# A nanobody against a bacterial cupin domain

The surface covered by our binder was a patchwork of strands and loops, with exposed charges, small polar side chains, prolines and aromatic rings. It belonged to a bacterial cupin type-2 domain-containing protein, and the binder was a nanobody of 125 residues.

The target sequence: MAEEPRIIIPSEAPGRKTSGGGDLKFFLQKEDGLTCGTFTMQPGDRLSKNVMAHPGDELYYVLKGPAYCDLPDYDNKRVEIREGQAFLIPAGTKHIPNNIPGKREAVVFYMCTKWP

The starting nanobody: DVQLVESGGGLVQPGGSLRLSCAASGRTSRIISMGWFRQAPGKAREFVVAISWRGIINDAVSLEGRFTISRDNAKNTVYLQINSLRPEDTAVYYCASENRGAYDPGRQEEDYDYWGQGTLVTVSS

Folding the sequences together gives this model.
């Protein structure tokens, strides 16, 4: 990839479907593992069929919300993250990003210091 | 960037077993997942099974566990164990690697960035 400044249009960014039916986009991927982009979840979806845990810290910023994140090690608490809010997921935290109770599409900016 | 070399294909009898290997070389630090696809004569290439660097496995439901993937991270190699072989399993088997992976391995051809040349598995009576 060119190392020049550029505008990234999310619909044109590299991406793929997730195991739970979400759309994952990559804006930046560094060889040391730093990765950011967006993911999109339809009502009823979860991002991954598996419980996730990353070796790096992860930050969500909800662009279109709400979005939800279930935390197995916190008694399966479901955190609602509203549009315009950020959610910090420290390295090693088991988490399940989802839109299971949602009524509309959720769009989340994510950054992870060591992906996946 | 990444080169993938399959081995282990051949002629087997129905009900037999076969183990395929795929060795990765080059810029292997960029690999997030590796997987297997197959293409039977006259058919589209289809997903078989894949495994991520973290050990997460994604497999084709229609194959009902007859295809088992494993990975040796030290050798940058994945293996495909194929059991209870049937004539319908006759195909060229391709190894592929994914550099822009999600947490779970990709299931579609377009999810994979590098491809091997393939190894032929023939099941005959």
């Amino acid at each position: 990839m060119a190392e020049e400044p550029r505008i990234i249009i999310p619909s044109e960014a590299p991406g793929r479907k997730t195991s739970g039916g979400g759309d994952l986009k990559f804006f930046l991927q560094k060889e040391d593992g730093l990765t950011c982009g967006t993911f999109t979840m339809q009502p009823g979806d979860r991002l991954s069929k598996n419980v996730m845990a990353h070796p790096g810290d992860e930050l969500y910023y909800v662009l279109k919300g709400p979005a939800y994140c279930d935390l197995p090690d916190y008694d399966n608490k479901r955190v609602e993250i509203r549009e315009g809010q950020a959610f910090l997921i420290p390295a090693g935290t088991k988490h399940i990003p989802n839109n299971i109770p949602g009524k509309r599409e959720a769009v989340v900016f994510y950054m992870c210091t060591k992906w996946p | 960037d990444v080169q993938l070399v399959e081995s282990g294909g051949g002629l087997v009898q129905p009900g037999g077993s076969l183990r395929l290997s795929c060795a990765a070389s080059g810029r292997t630090s960029r690999i997030i997942s590796m997987g297997w696809f197959r293409q039977a004569p006259g058919k589209a290439r289809e997903f078989v099974v894949a495994i991520s660097w973290r050990g997460i496995i994604n497999d084709a439901v229609s194959l009902e566990g007859r295809f088992t993937i494993s990975r040796d991270n030290a050798k940058n190699t994945v293996y495909l164990q194929i059991n209870s072989l049937r004539p319908e399993d006759t195909a060229v088997y391709y190894c592929a690697s994914e550099n822009r992976g999600a947490y779970d391995p990709g299931r579609q051809e377009e999810d994979y960035d590098y491809w091997g040349q393939g190894t032929l598995v023939t099941v005959s009576s």

Every structure here was modeled, and every binding outcome was predicted from those models rather than measured. Numbering runs sequentially along each chain and follows no antibody scheme. All substitutions were in the nanobody, and each mutant was built from and compared with the best design so far, the incumbent.

## CDR3 and the loops beside it

The first mutant combined R54K, G101P, Y103F and P105H. In CDR2, Arg54 had rested on the target's Pro55 and Pro116. In CDR3, Gly101 had made a backbone hydrogen bond to target Trp115, Tyr103 had lain against target Met52 and His54, and Pro105 had grazed target Arg16. When this set was modeled, the complex was greatly destabilized, and no reliable pose emerged. Proline may have distorted the backbone at 101, but the four effects could not be separated.

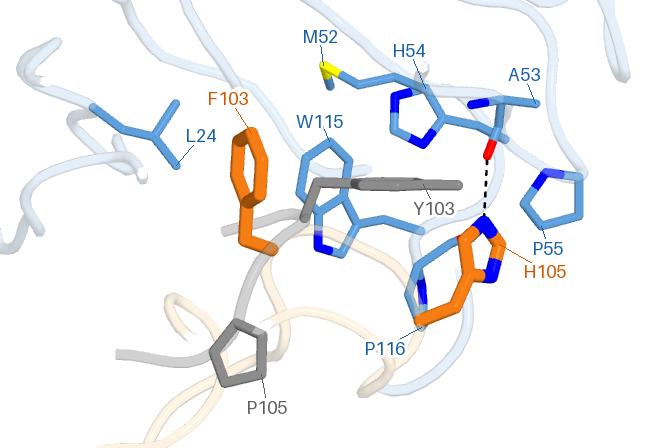
Y103F and P105H near target Met52, His54 and Trp115, with old side chains in gray, new ones in orange and target residues in blue. Here and below, any dashes link polar atoms that lie close in one sampled model; the text goes by what most predictions agree on, which may be fewer bonds.

Next came N58T, G101R, Y103W and D104R. Asn58 had no lasting partner, while Gly101 and Tyr103 had the contacts just described. Asp104 had hydrogen-bonded to the target's Ser19, Ser48 and Asn50, with a backbone bond to Arg16 as well. In terms of predicted binding, this was a long step backward. The placement became uncertain, perhaps because three larger side chains crowded one short stretch of CDR3.

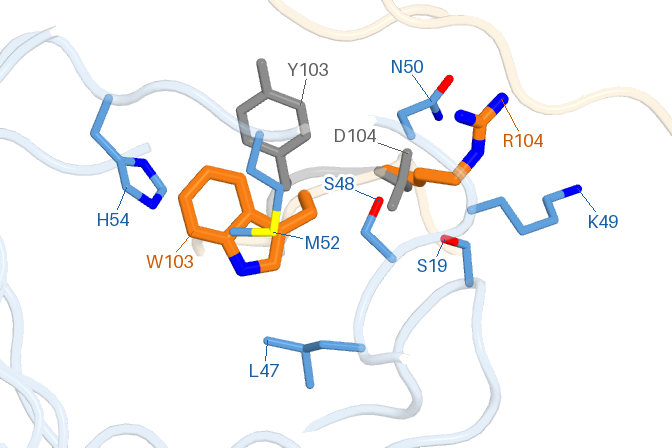
Y103W and D104R, overlaid on the incumbent's pose near target Ser19, Asn50, Met52 and His54.

D104G, on its own, removed the side chain that had reached those two serines and the asparagine. It appeared to impair modeled binding severely, leaving no trustworthy pose. The likely cost was the carboxylate, which can accept several hydrogen bonds at once.

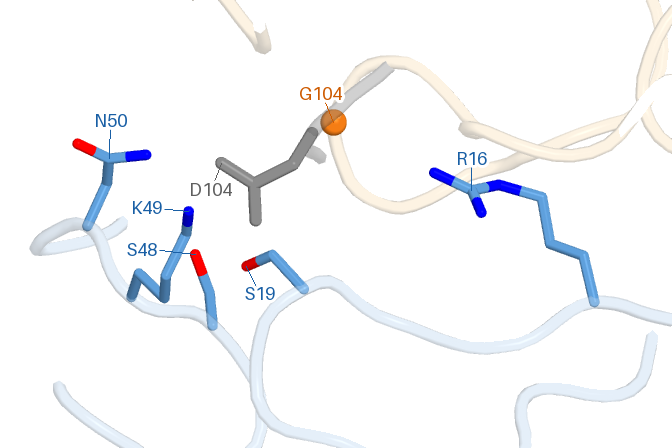
D104G, overlaid on the incumbent's pose beside target Ser19, Ser48 and Asn50.

Over in CDR1, I32F replaced an isoleucine that had leaned on the target's Pro116. By the model's reckoning, this mutant was a far weaker binder than the incumbent. Its contacts could not be assigned, but since both side chains are hydrophobic, the ring's size or shape was the probable difficulty.

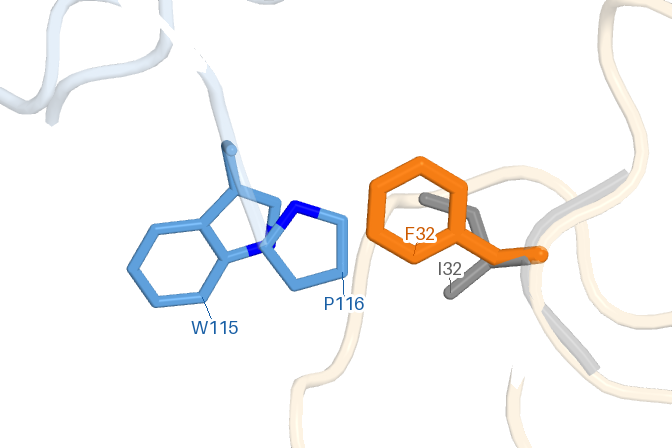
I32F, overlaid on the incumbent's pose beside target Trp115 and Pro116.

## Facing the target's basic residues

E98Q put a neutral amide where Glu98 had formed a salt bridge with the target's Arg16. Predicted engagement of the target waned sharply, and the nanobody found no convincing position. Glutamine is nearly the same size as glutamate, which suggests that the charge mattered.

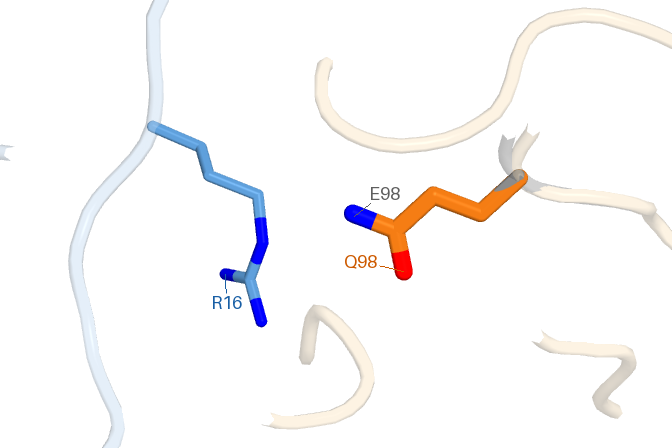
E98Q, overlaid on the incumbent's pose opposite target Arg16.

N58E added a negative charge in CDR2, where Asn58 had made no consistent contact. When it was modeled, the complex was stabilized, and this mutant became the incumbent. Glu58 formed a salt bridge with the target's Lys49. That pairing presumably outweighed a loss nearby, where the binder's Arg54 eased away from target Pro116.

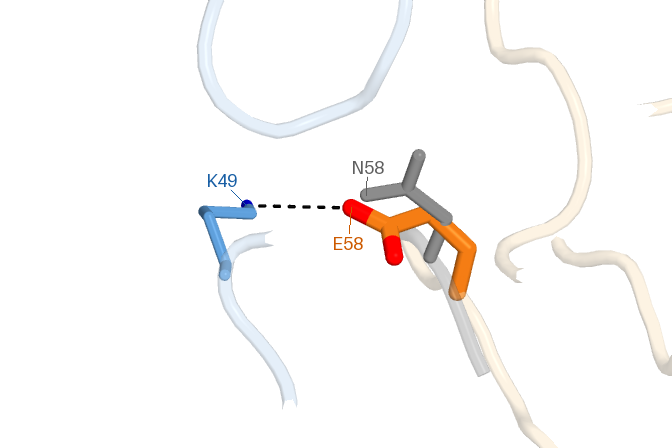
N58E and the target's Lys49.

## The middle of CDR3

With Glu58 in place, Y103F removed a single hydroxyl. In this incumbent, Tyr103 had sat against the target's Met52 and His54 and hydrogen-bonded to the backbone of Ala53. For predicted binding, the substitution was a major setback, with no dependable pose. Phenylalanine kept the ring, so the hydroxyl's bond was probably what the interface missed.

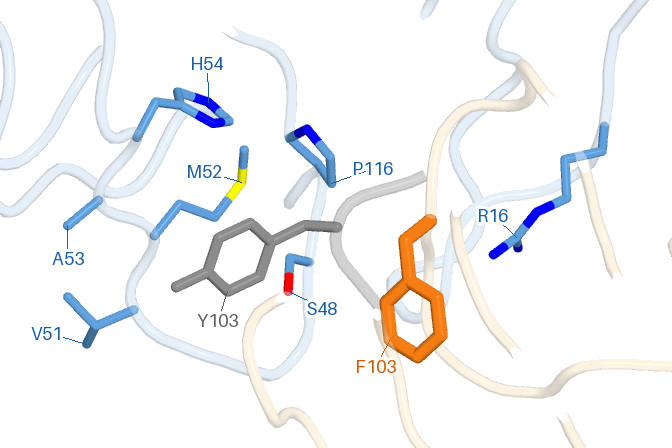
Y103F, overlaid on the incumbent's pose among target Met52, Ala53 and His54.

P105L replaced a proline that had only brushed the target's Arg16. It appeared to damage computed binding badly, and the arrangement of the complex became unclear. So slight a contact did not explain the result. Proline restricts the backbone, however, and may have held neighboring Asp104 in position.

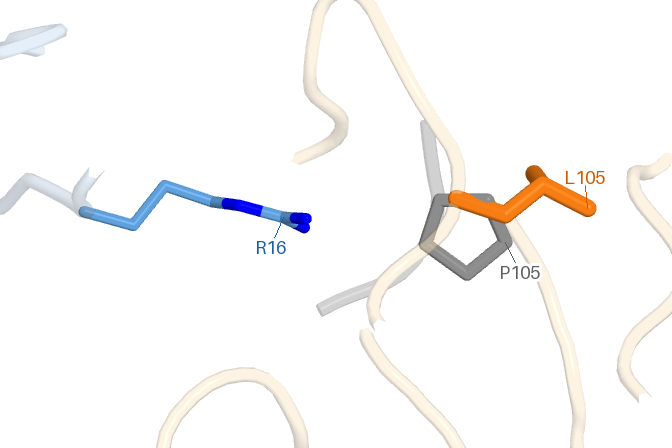
P105L beside the target's Arg16.

G101Q introduced a side chain where glycine had made its backbone hydrogen bond to the target's Trp115. The model rated this mutant a much weaker binder and could not place it reliably. My reading is that this close approach left little room, or required a backbone shape that glycine adopts most easily.

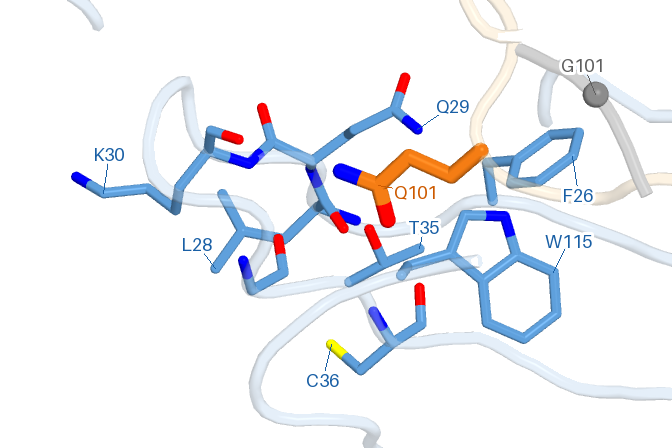
G101Q, overlaid on the incumbent's pose near target Phe26, Gln29 and Trp115.

## Around the target's Glu31, Asn50 and Pro55

R30E and R54I arrived together. Arg30 had formed a salt bridge with the target's Glu31, while Arg54 by now only skimmed target Pro55 and Pro116. Predicted engagement intensified, and both substitutions were carried forward. Ile54 settled against the two prolines, the binder's Trp53 gained contact with target Pro55 and Lys114, and its Asn99 gained a backbone hydrogen bond to target Gln29. Glu30, meanwhile, faced the like charge of Glu31. Better hydrophobic packing plausibly paid for that repulsion, although neither substitution was tested alone.

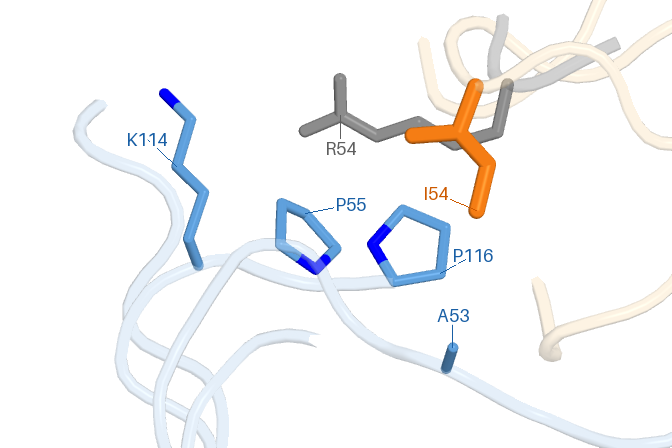
R54I near the target's Pro55, Lys114 and Pro116.

D104L put a hydrophobic side chain where aspartate had still bonded to the target's Ser19, Ser48 and Asn50. When it was modeled, the complex was strongly destabilized and had no clear geometry. Leucine branches much as aspartate does, so shape was apparently no substitute for hydrogen bonding.

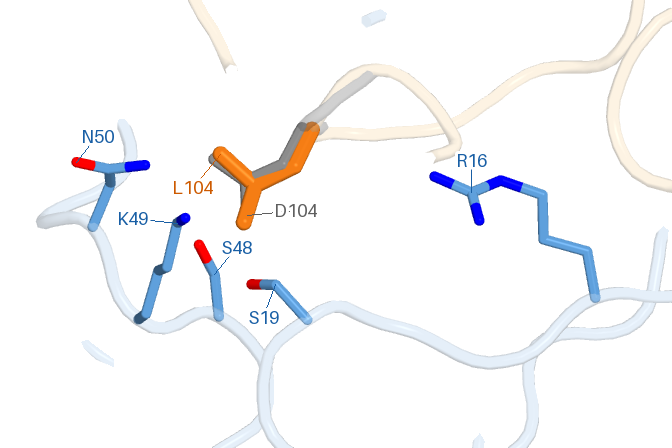
D104L, overlaid on the incumbent's pose beside target Ser19, Ser48 and Asn50.

The following mutant joined two reversions, E30R and E58N, with N99Q and D111N. Glu30 had been close to target Glu31, and Asn99 had its backbone bond to target Gln29. Glu58 and Asp111 had formed salt bridges with target Lys49 and Arg16, respectively. In terms of predicted binding, this was an improvement, and all four substitutions passed into the new incumbent.

Arg30 regained its salt bridge, and Gln99 kept the backbone bond. Asn58 lost hold of Lys49, and Asn111 scarcely reached Arg16. Elsewhere, the binder's Tyr103 added packing against target Asn50 and Ala53, and its Arg107 no longer sat near the like charge of Lys49. These gains seem to have outweighed two lost salt bridges, but no single substitution could take the credit.

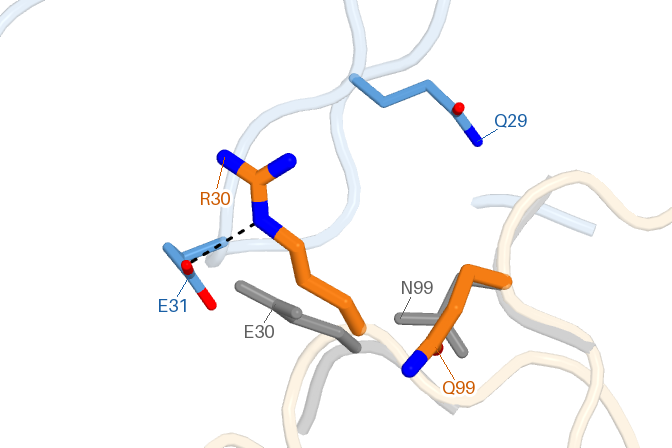
E30R and N99Q near the target's Glu31 and Gln29.

Then came S29F, D104H, G106S and N111H. Ser29 had hydrogen-bonded to target Glu31, Asp104 had its three polar partners, and Gly106 and Asn111 had just grazed target Arg16. The combination appeared to impair computed binding heavily, leaving the pose unresolved. Losing the aspartate may have been enough, given the earlier mutants.

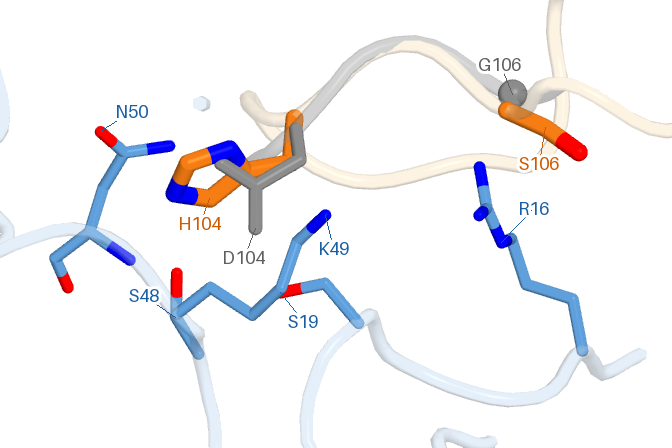
D104H and G106S, overlaid on the incumbent's pose near target Arg16, Ser19, Ser48 and Asn50.

D104S placed a small polar residue where aspartate had linked target Ser19, Ser48 and Asn50. By the model's reckoning, it bound far more weakly, in no definite orientation. One short hydroxyl probably could not serve all three partners.

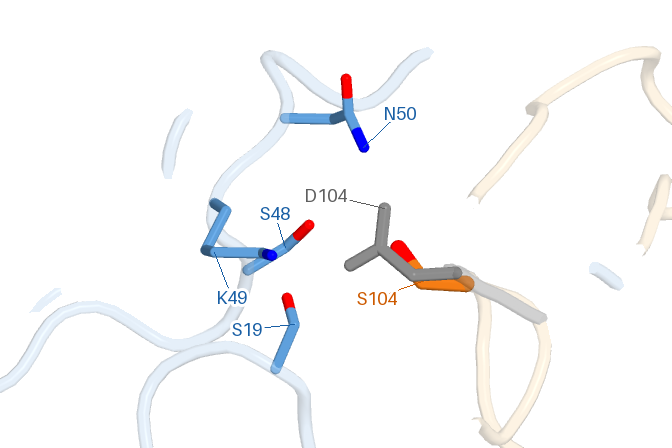
D104S, overlaid on the incumbent's pose beside target Ser19, Ser48 and Asn50.

## Beside the target's Phe26 and Arg16

R27N and R100S exchanged two arginines for shorter, neutral residues. Arg27 had formed a salt bridge with target Glu31, and Arg100 had lain across target Pro14 and Phe26. Predicted engagement fell steeply, and no credible placement remained. Lost charge pairing, lost packing or both could have been responsible.

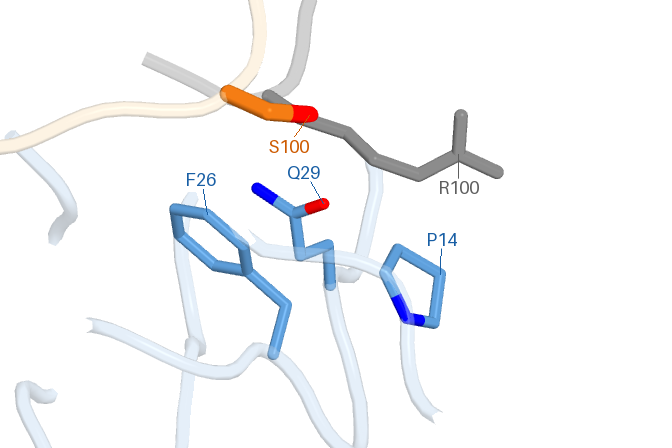
R100S near the target's Pro14, Phe26 and Gln29.

R100S was also paired with G101S, at the glycine whose backbone had bonded to target Trp115. When the pair was modeled, the complex was much less stable and its contacts uncertain. Serine may have been too small at 100 and too large at 101, though the two effects were not separated.

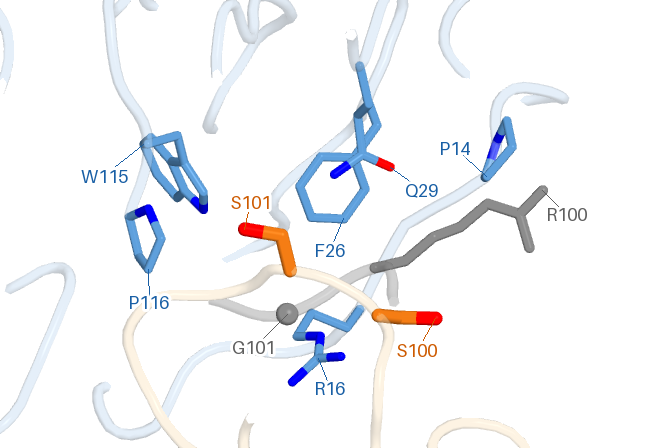
G101S and R100S near the target's Pro14, Phe26 and Trp115.

A102Q lengthened a side chain that had been tucked against the target's Arg16. In terms of predicted binding, this was a large step backward, without a well-defined pose. A space suited to a methyl group likely could not hold glutamine.

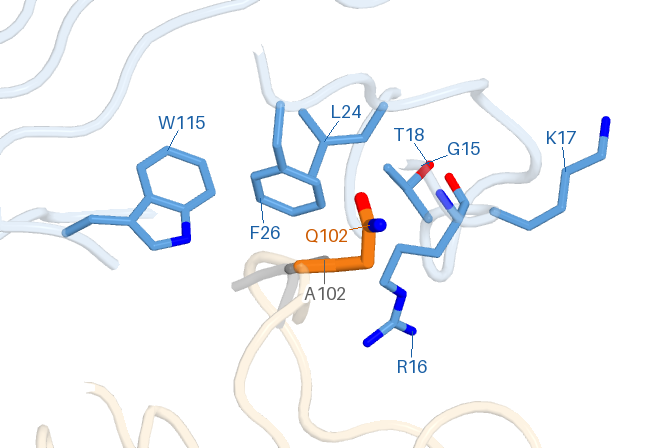
A102Q, overlaid on the incumbent's pose among target Arg16, Leu24, Phe26 and Trp115.

## The whole interface

The best design overall was the incumbent produced by E30R, E58N, N99Q and D111N. It differed from the start only by R54I, N99Q and D111N, yet it was predicted to bind far better, with a confidently modeled interface.

Its sequence: DVQLVESGGGLVQPGGSLRLSCAASGRTSRIISMGWFRQAPGKAREFVVAISWIGIINDAVSLEGRFTISRDNAKNTVYLQINSLRPEDTAVYYCASEQRGAYDPGRQEENYDYWGQGTLVTVSS

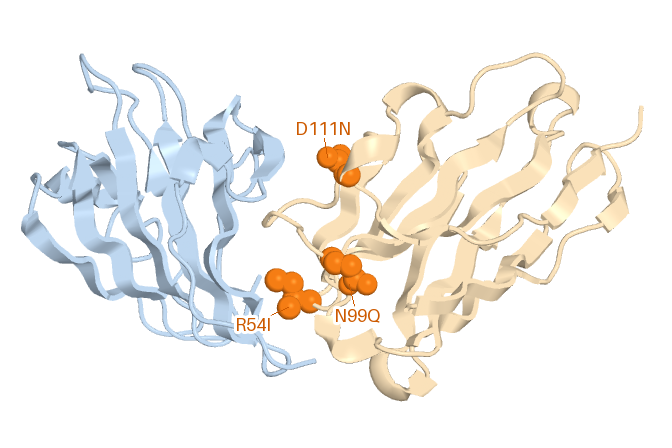
The final complex, with the target in pale blue, the binder in pale orange and the side chains of R54I, N99Q and D111N as orange spheres.

So what did this target want from a binder? Above all, the predictions favored a closely fitted CDR3. That meant a negative charge at 98 for target Arg16, glycine at 101, alanine at 102, and tyrosine with its hydroxyl at 103. It also meant aspartate at 104 for target Ser19, Ser48 and Asn50, followed by proline at 105.

Around that core, they favored hydrophobic packing on the target's Pro55 and Pro116 patch, supplied by Ile32, Trp53 and Ile54. Arg27, Ser29 and Arg30 met target Glu31, and Arg100 covered target Pro14 and Phe26, although none of those four was varied alone. Glutamate at 58 helped by itself, but the best design did without it. The predictions argued against adding bulk at 32, 101 or 102, neutralizing Glu98, and replacing Tyr103, Asp104 or Pro105.